# Substitutions in a minibinder against Spore-associated protein A

The target is Spore-associated protein A from Streptomyces.

Target sequence: MANLCGAEYDTITLALRLPTDASRLGTLWVYGGNGAGSSQNTCSVFDNNTGTSKWMKLQLCDNYTNTPCDVDQGTFSQYAGPVWQKPGGCGTVTALMKASSSSSTYLINRVADNVTNCN

Starting binder sequence: NLEFTTPSGIVLVQKSKEAIEVVDENGKTIKAALGTWKLTKGGKERRVKFEVHAEDDSPEKIKERVEDAAEDFSESIFN

Structure prediction before any mutation:
Amino acid sequence: MANLCGAEYDTITLALRLPTDASRLGTLWVYGGNGAGSSQNTCSVFDNNTGTSKWMKLQLCDNYTNTPCDVDQGTFSQYAGPVWQKPGGCGTVTALMKASSSSSTYLINRVADNVTNCN
Amino acid sequence: NLEFTTPSGIVLVQKSKEAIEVVDENGKTIKAALGTWKLTKGGKERRVKFEVHAEDDSPEKIKERVEDAAEDFSESIFN
Repeated sequence: MANLCGAEYDTITLALRLPTDASRLGTLWVYGGNGAGSSQNTCSVFDNNTGTSKWMKLQLCDNYTNTPCDVDQGTFSQYAGPVWQKPGGCGTVTALMKASSSSSTYLINRVADNVTNCN
Repeated sequence: NLEFTTPSGIVLVQKSKEAIEVVDENGKTIKAALGTWKLTKGGKERRVKFEVHAEDDSPEKIKERVEDAAEDFSESIFN
């Protein structure tokens, strides 16, 4: 897979098969890297592995209360993101998937904390 | 620490493990083991956090699940 985050995000810090490894519908990737100016700079991409379009939301927040989260949401066939936090150490990623924007049921509803080095 | 080598030659060393709960595709809460692993292939070394499901309670099943994850992620991790 091409690095959608940029070449400076050269270190994967988290890789999750969602909702479970046995029933994978998507893949959550989190990248950090010293080439991005700080080892705490963070990028995330959320792959759609279902083969059809799904409503998806990817949200990356740093650990400070006054910084807006970076969000990508919509109906995607390939992926949501990339999204960035600079810095994003100890950040939190939210990955959501529904069959359509009008669905009341989440196929994926995952929050992951501490996704990048806090130094 | 658990250490083993996948069929494609990835060496894995477990650096940490924690028990977590996740929700499956049917809304059922299941247990998973989230871990930080050091992966080495072709002279490159990476540390990656990933998880396997807690229903795998034998060393052989844990190894199988972790190898599958490492092989699946390998191209992205090392390329």

All structures and outcomes described here are computed predictions, and none has been tested in the laboratory.

1. What does Glu21Thr do to the starting binder, which serves as the first reference? It is predicted to leave binding about the same. Position 21 lies in the binder's second strand, and neither glutamate nor threonine keeps up a contact with the target from there. Binder Glu25 stops resting against target Ser23, apparently at little cost. The substitution is not kept.

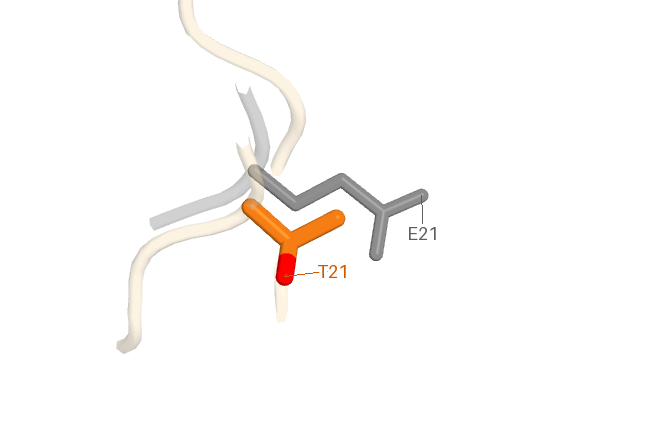
The site of Glu21Thr, with the old side chain in gray and the new one in orange; target residues, blue in the close-ups, are too distant to appear here. The close-ups each come from a single predicted structure, whose polar contacts are dashed; the text follows the consensus of the predictions, so the two can differ.

2. How does the binder fare with Phe50Glu, in its fourth strand? This variant is predicted to weaken binding greatly. Phe50 only grazes target Ala15 and Leu16, yet with glutamate in its place the binder cannot be positioned on the target with confidence. Such light contacts do not explain so large a loss. The ring may instead support the binder's own fold, and with it the neighboring Lys49, whose backbone hydrogen-bonds to the backbone of target Thr13 and Ala15. The starting binder remains the reference.

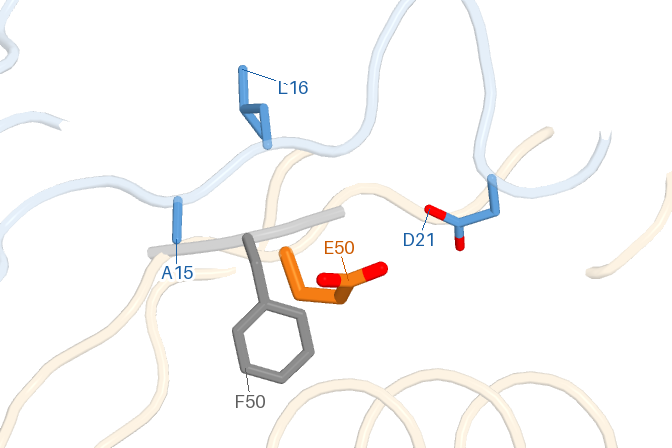
Phe50Glu, shown with target Ala15, Leu16 and Asp21.

3. What follows from Glu51Gln + His53Lys, further along the same strand? Predicted binding hardly changes. Binder Glu51 lies against target Leu16 and forms a salt bridge with target Arg110. Glutamine keeps the Leu16 contact and hydrogen-bonds to Arg110 and to the backbone of target Arg17 and Pro19. At position 53, lysine retains the histidine's contact with target Thr20 but loses its packing and hydrogen bond with target Asp21. Gains and losses may cancel, or each substitution may matter little. Neither is carried forward.

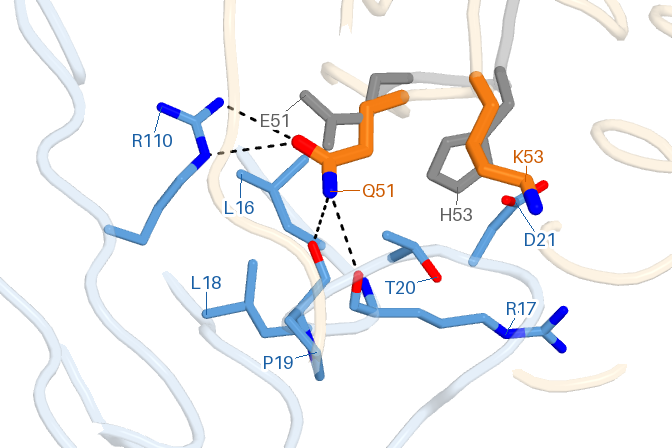
Glu51Gln + His53Lys, with the target stretch from Leu16 to Asp21 and target Arg110.

4. What is the effect of Asp24Trp, in the binder's second strand? The substitution is predicted to weaken binding. Aspartate only brushes target Pro19 and Thr20, whereas the much larger tryptophan settles against both. Next door, however, binder Glu25 loses its hydrogen bond and packing with target Ser23. One reading is that aspartate helps shape the adjoining binder loop, as it often does at turns, and that the added packing cannot make up for its removal. Asp24 stays.

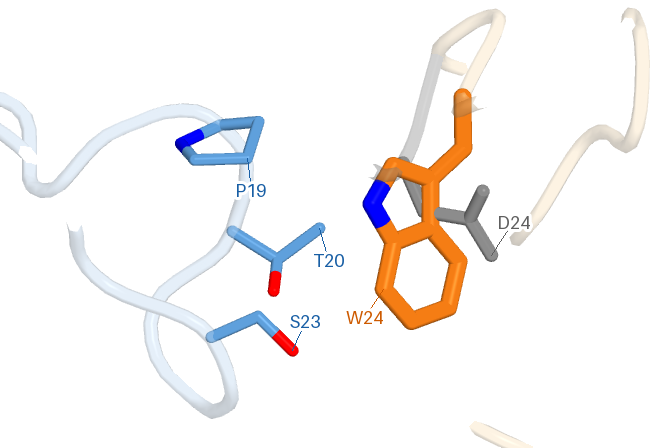
Asp24Trp beside target Pro19, Thr20 and Ser23.

5. Does Val23Leu, one position earlier, make a difference? Yes, it is predicted to strengthen binding. Valine makes only marginal contact with target Pro19, while leucine keeps that contact and also just reaches target Asn109. The side chain remains hydrophobic and gains one carbon, so it may fill the edge of the interface better, although the change in contacts is too faint to be a firm explanation. This variant becomes the reference.

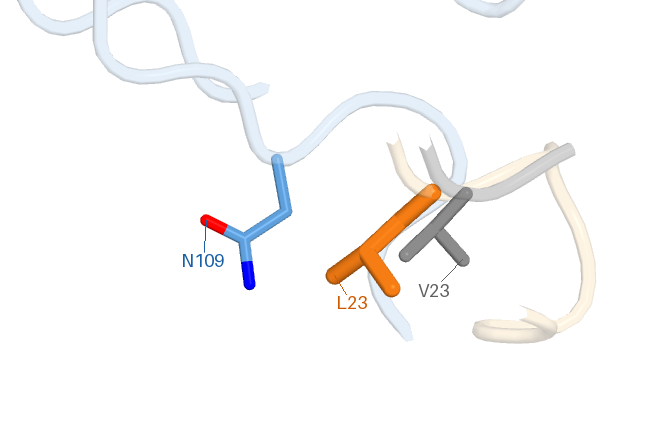
Val23Leu, shown with target Asn109.

6. What happens when Val11Thr is added to the new reference? Binding is expected to stay much as it is. Threonine has nearly the shape of valine, with a hydroxyl in place of a methyl group, and neither residue has a lasting contact with the target from this second-strand position. The reference still carries Val23Leu alone.

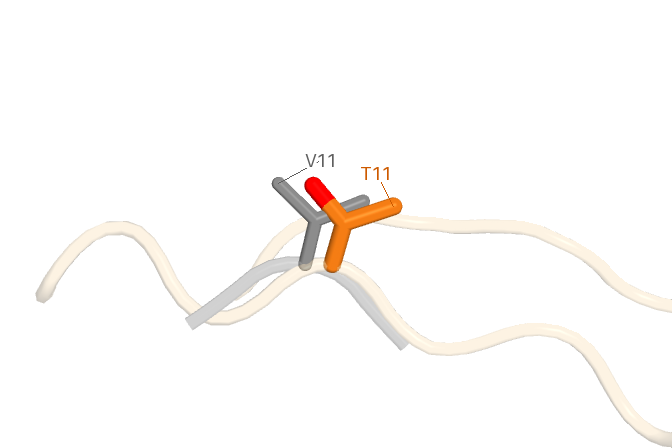
The site of Val11Thr, with no target residue near enough to be drawn.

7. How does Ser76Thr, in the binder's helix, compare with the reference? The two come out about level in predicted binding. Serine sits against target Trp29, and threonine does the same while also touching target Ile12. There seems to be room for an extra methyl group beside these hydrophobic residues, but it brings no clear benefit. The reference keeps its serine.

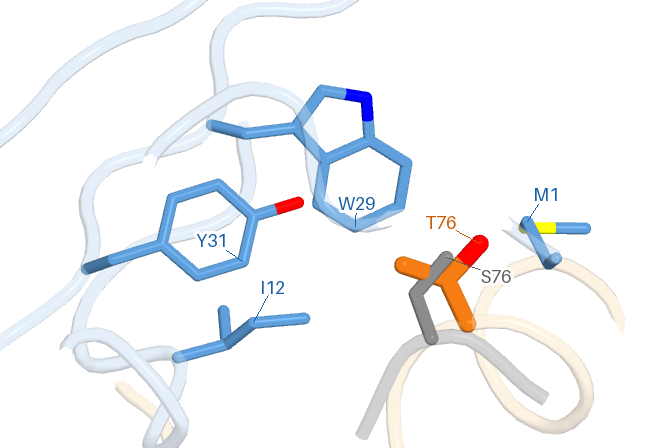
Ser76Thr among target Met1, Ile12, Trp29 and Tyr31.

8. What comes of Glu51Trp, in the fourth strand? It is predicted to weaken binding severely. Glutamate offers a slim stem to target Leu16 and a negative charge to target Arg110. The tryptophan variant has no reliable placement on the target, so its contacts cannot be described. Since uncharged glutamine is tolerated here in variant 3, loss of charge is probably not the whole cause. More likely, the bulky ring fits poorly where a slender polar side chain can reach the arginine. Glu51 is retained.

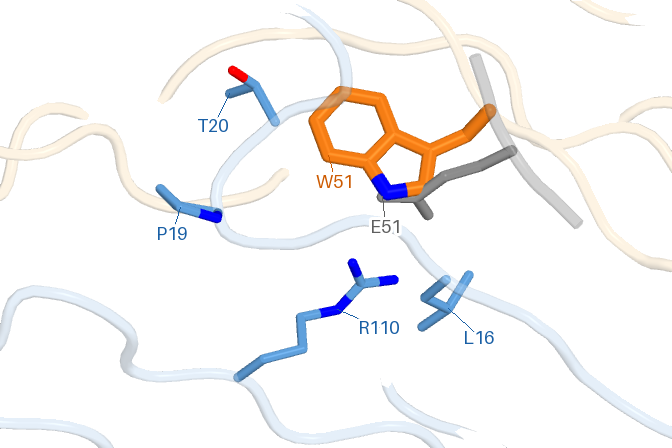
Glu51Trp, with the variant laid onto the reference's pose beside target Leu16, Pro19, Thr20 and Arg110.

9. How does the binder respond to Val48Tyr + His53Asn, both in the fourth strand? Together they are predicted to weaken binding by a wide margin. Val48 skims target Ile12, Thr13 and Ala15, and tyrosine presses more fully against Ile12 and Ala15. His53 lies against target Thr20 and Asp21 and hydrogen-bonds to Asp21, whereas asparagine makes only glancing contact with target Asp21 and Ala22. In the binder's helix, Phe73 gains a contact with target Thr27 and Ile77 with target Ile12. The tyrosine may crowd the interface, or the looser hold on the target loop may be costly, but the pair does not separate these possibilities. Both substitutions are dropped.

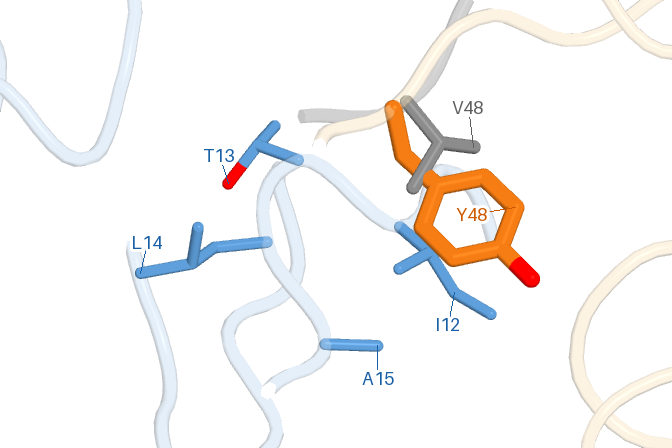
Val48Tyr beside target Ile12, Thr13, Leu14 and Ala15.

10. What does Ala69Gln do in the helix? This substitution is predicted to strengthen binding. Alanine scarcely reaches target Arg17, while the longer glutamine lies against it, and binder Phe73 gains a contact with target Thr27. A neutral polar side chain plausibly suits this highly charged patch, adding contact without adding charge. There are apparent costs: binder Ile30 leaves target Thr20, and the backbone of binder His53 loses its hydrogen bond to target Asp21. Like charges also draw close, binder Arg65 to target Arg17 and binder Asp68 to target Asp21. The variant nevertheless becomes the reference, which now carries Val23Leu + Ala69Gln.

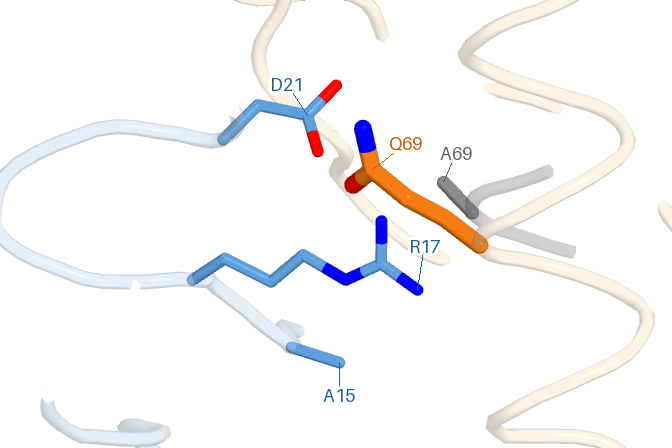
Ala69Gln, shown with target Ala15, Arg17 and Asp21.

11. What is the result of Asp24Thr + Phe73Ile, in the second strand and the helix respectively? Binding is predicted to weaken sharply. Threonine touches target Pro19 and Thr20 as lightly as aspartate does. The Phe73 ring spans target Ala15, Thr27 and Trp29, but isoleucine keeps only Trp29 of these and picks up target Ile12. Elsewhere, binder Glu25 loses its hydrogen bond to target Ser23, binder His53 its hydrogen bond to the backbone of target Asp21, and binder Ser76 its contact with Trp29. A branched side chain may cover this patch less well than a flat ring, though replacing Asp24 is also unfavorable in variant 4, so either substitution could be responsible. The reference is unchanged.

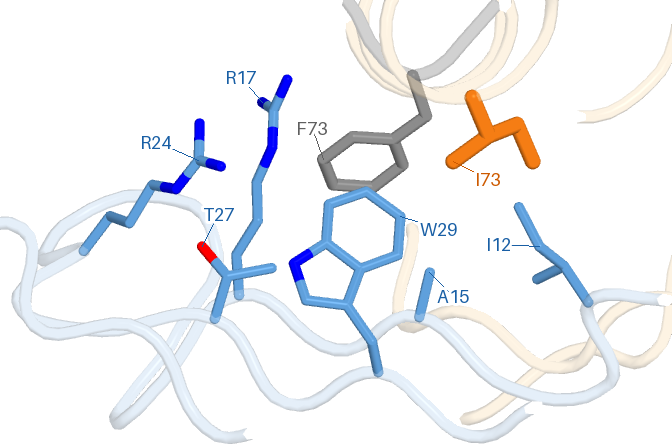
Phe73Ile with target Ile12, Ala15, Arg17, Arg24, Thr27 and Trp29.

12. How does Phe50Glu behave now that the reference contains Leu23 and Gln69? Once again it is predicted to weaken binding greatly. As in variant 2, the phenylalanine has only slight contact with target Ala15 and Leu16, and the glutamate variant yields no trustworthy arrangement of the complex. The same result in a second background supports the inference that the ring has a structural role that a charged side chain cannot fill. Phe50 stays.

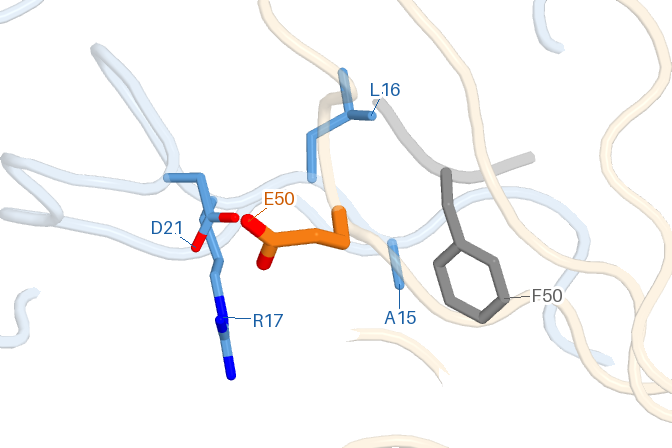
Phe50Glu, with the variant superimposed on the reference's pose near target Ala15, Leu16, Arg17 and Asp21.

13. Does Asp57Asn, in a binder loop, alter anything? Predicted binding is essentially unaffected. The substitution removes a negative charge while preserving the side chain's size, and neither residue engages the target in a sustained way. It is not carried forward.

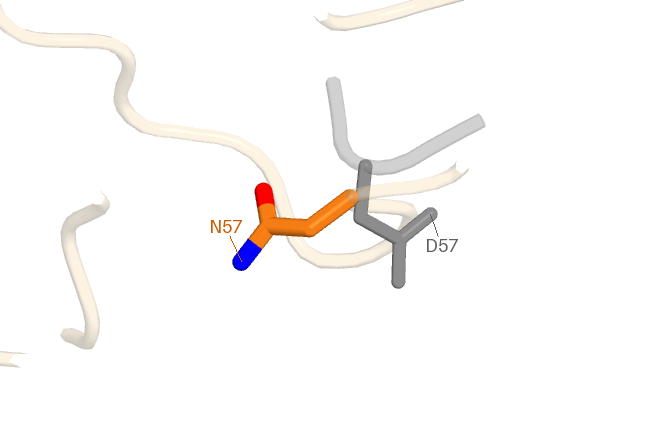
The site of Asp57Asn, where no target residue is close enough to show.

14. What happens with His53Pro, in the fourth strand? The variant is predicted to bind about as well as the reference. Histidine contacts target Thr20 and Asp21 and hydrogen-bonds to the Asp21 backbone, while proline keeps only the packing against Asp21. Proline often disrupts strands, but it appears to be accommodated here, which suggests that the histidine's hydrogen bond is dispensable. With nothing gained, His53 remains.

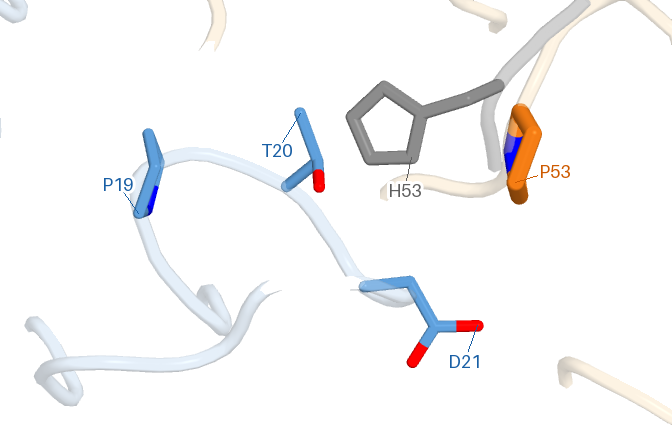
His53Pro beside target Pro19, Thr20 and Asp21.

15. How does Val11Thr + Ser76Asp, pairing the second strand with the helix, turn out? The combination is predicted to strengthen binding. Position 11 again has no persistent contact with the target. Asp76 keeps the serine's contact with target Trp29 and adds a hydrogen bond to the backbone of target Met1, a role that suits a carboxylate. Meanwhile, binder Lys49 loses its hydrogen bond to the backbone of target Asn114. Because Val11Thr alone changes little in variant 6, Ser76Asp is the likelier source of the gain, although that comparison involves an earlier reference. Both substitutions enter the reference.

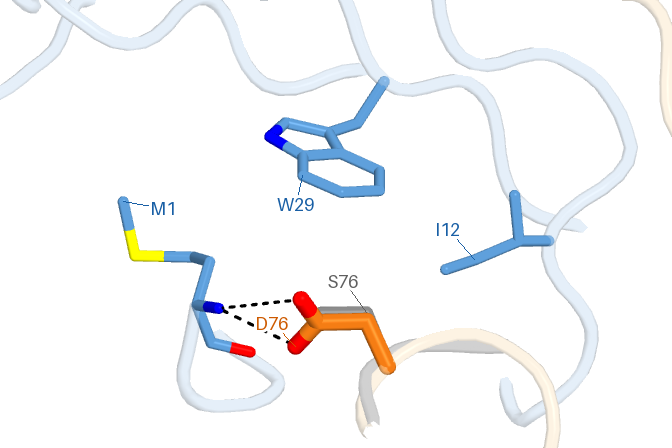
Ser76Asp, shown with target Met1, Ile12 and Trp29.

16. What does Asp24Ala do to this reference? A large weakening of binding is predicted. Aspartate's faint contacts with target Pro19 and Thr20 disappear with alanine. Further away, binder His53 and Gln69 lose their hydrogen bonds to target Asp21, and binder Arg65 is no longer close to target Arg17. Since both a larger and a smaller side chain do poorly at position 24, size alone is an unlikely cause. The aspartate may instead hold this part of the binder in a shape that fits the target loop. It is retained.

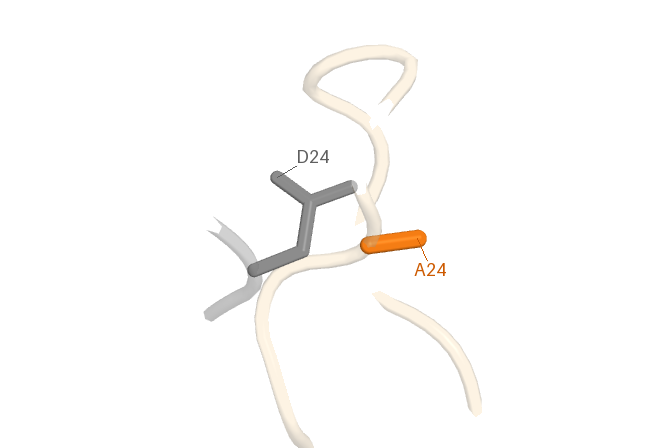
Asp24Ala, with the reference binder laid onto the variant's pose and no target residue near enough to be drawn.

17. What is the effect of Glu55Ile, in the loop after the fourth strand? It is predicted to weaken binding substantially. Neither glutamate nor isoleucine holds a contact with the target, so direct contacts do not explain the result. Binder His53 no longer rests against target Asp21, and binder Arg65 moves away from target Arg17. These shifts hint that a branched, hydrophobic residue may reshape the loop leading into the helix. The substitution is not kept.

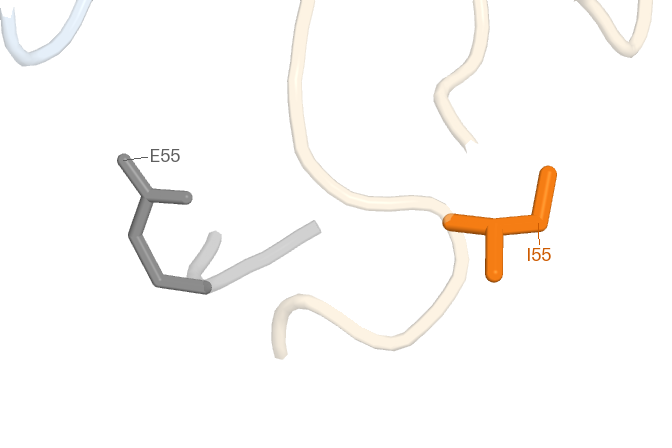
Glu55Ile, with the reference binder superimposed on the variant's pose and no target residue within drawing range.

The best design overall is variant 15, which carries Val11Thr + Val23Leu + Ala69Gln + Ser76Asp. It is predicted to bind far more strongly than the starting binder, and its interface is modelled with confidence.

Final binder sequence: NLEFTTPSGITLVQKSKEAIEVLDENGKTIKAALGTWKLTKGGKERRVKFEVHAEDDSPEKIKERVEDQAEDFSEDIFN

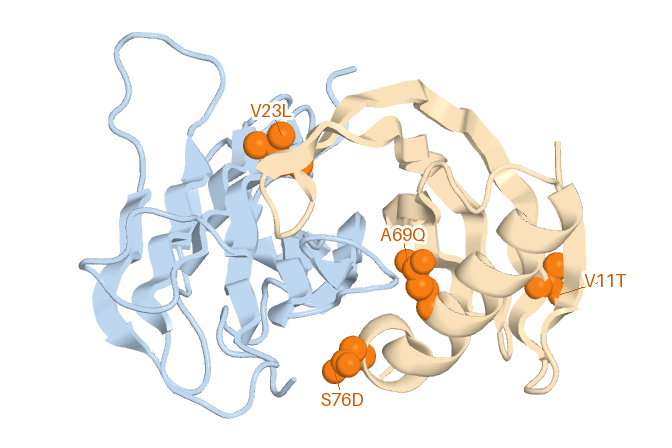
The whole final complex, with the target in pale blue, the binder in pale orange and the side chains that differ from the start as orange spheres.

Against this target, the predictions favor a binder that engages through both a strand and a helix. In the binder's fourth strand, the Lys49 backbone pairs with target Thr13 and Ala15, while Val48 and Lys49 lie against target Leu14. Position 51 suits a slender polar side chain, glutamate or probably glutamine, that can reach target Arg110. Position 53 is more permissive, with histidine and proline doing about equally well beside target Asp21. In the second strand, Val22 meets target Arg110, and leucine is preferred to valine at position 23, next to target Asn109.

Along the helix, the favored design answers the target's charges with opposite ones: binder Arg65 pairs with target Asp21, binder Asp68 with target Arg17, and binder Asp72 with target Arg17 and Arg24. Among them, glutamine does better than alanine at position 69, reaching both Arg17 and Asp21. The aromatic ring of binder Phe73 covers target Ala15, Thr27 and Trp29, and aspartate appears to suit position 76, where it touches Trp29 and hydrogen-bonds to the backbone of target Met1.

The predictions disfavor tryptophan at binder position 51, as well as the pairs Val48Tyr + His53Asn and Asp24Thr + Phe73Ile. They also favor leaving binder Asp24, Phe50 and Glu55 in place. These residues touch the target little or not at all, yet every variant that replaces one of them is predicted to weaken binding.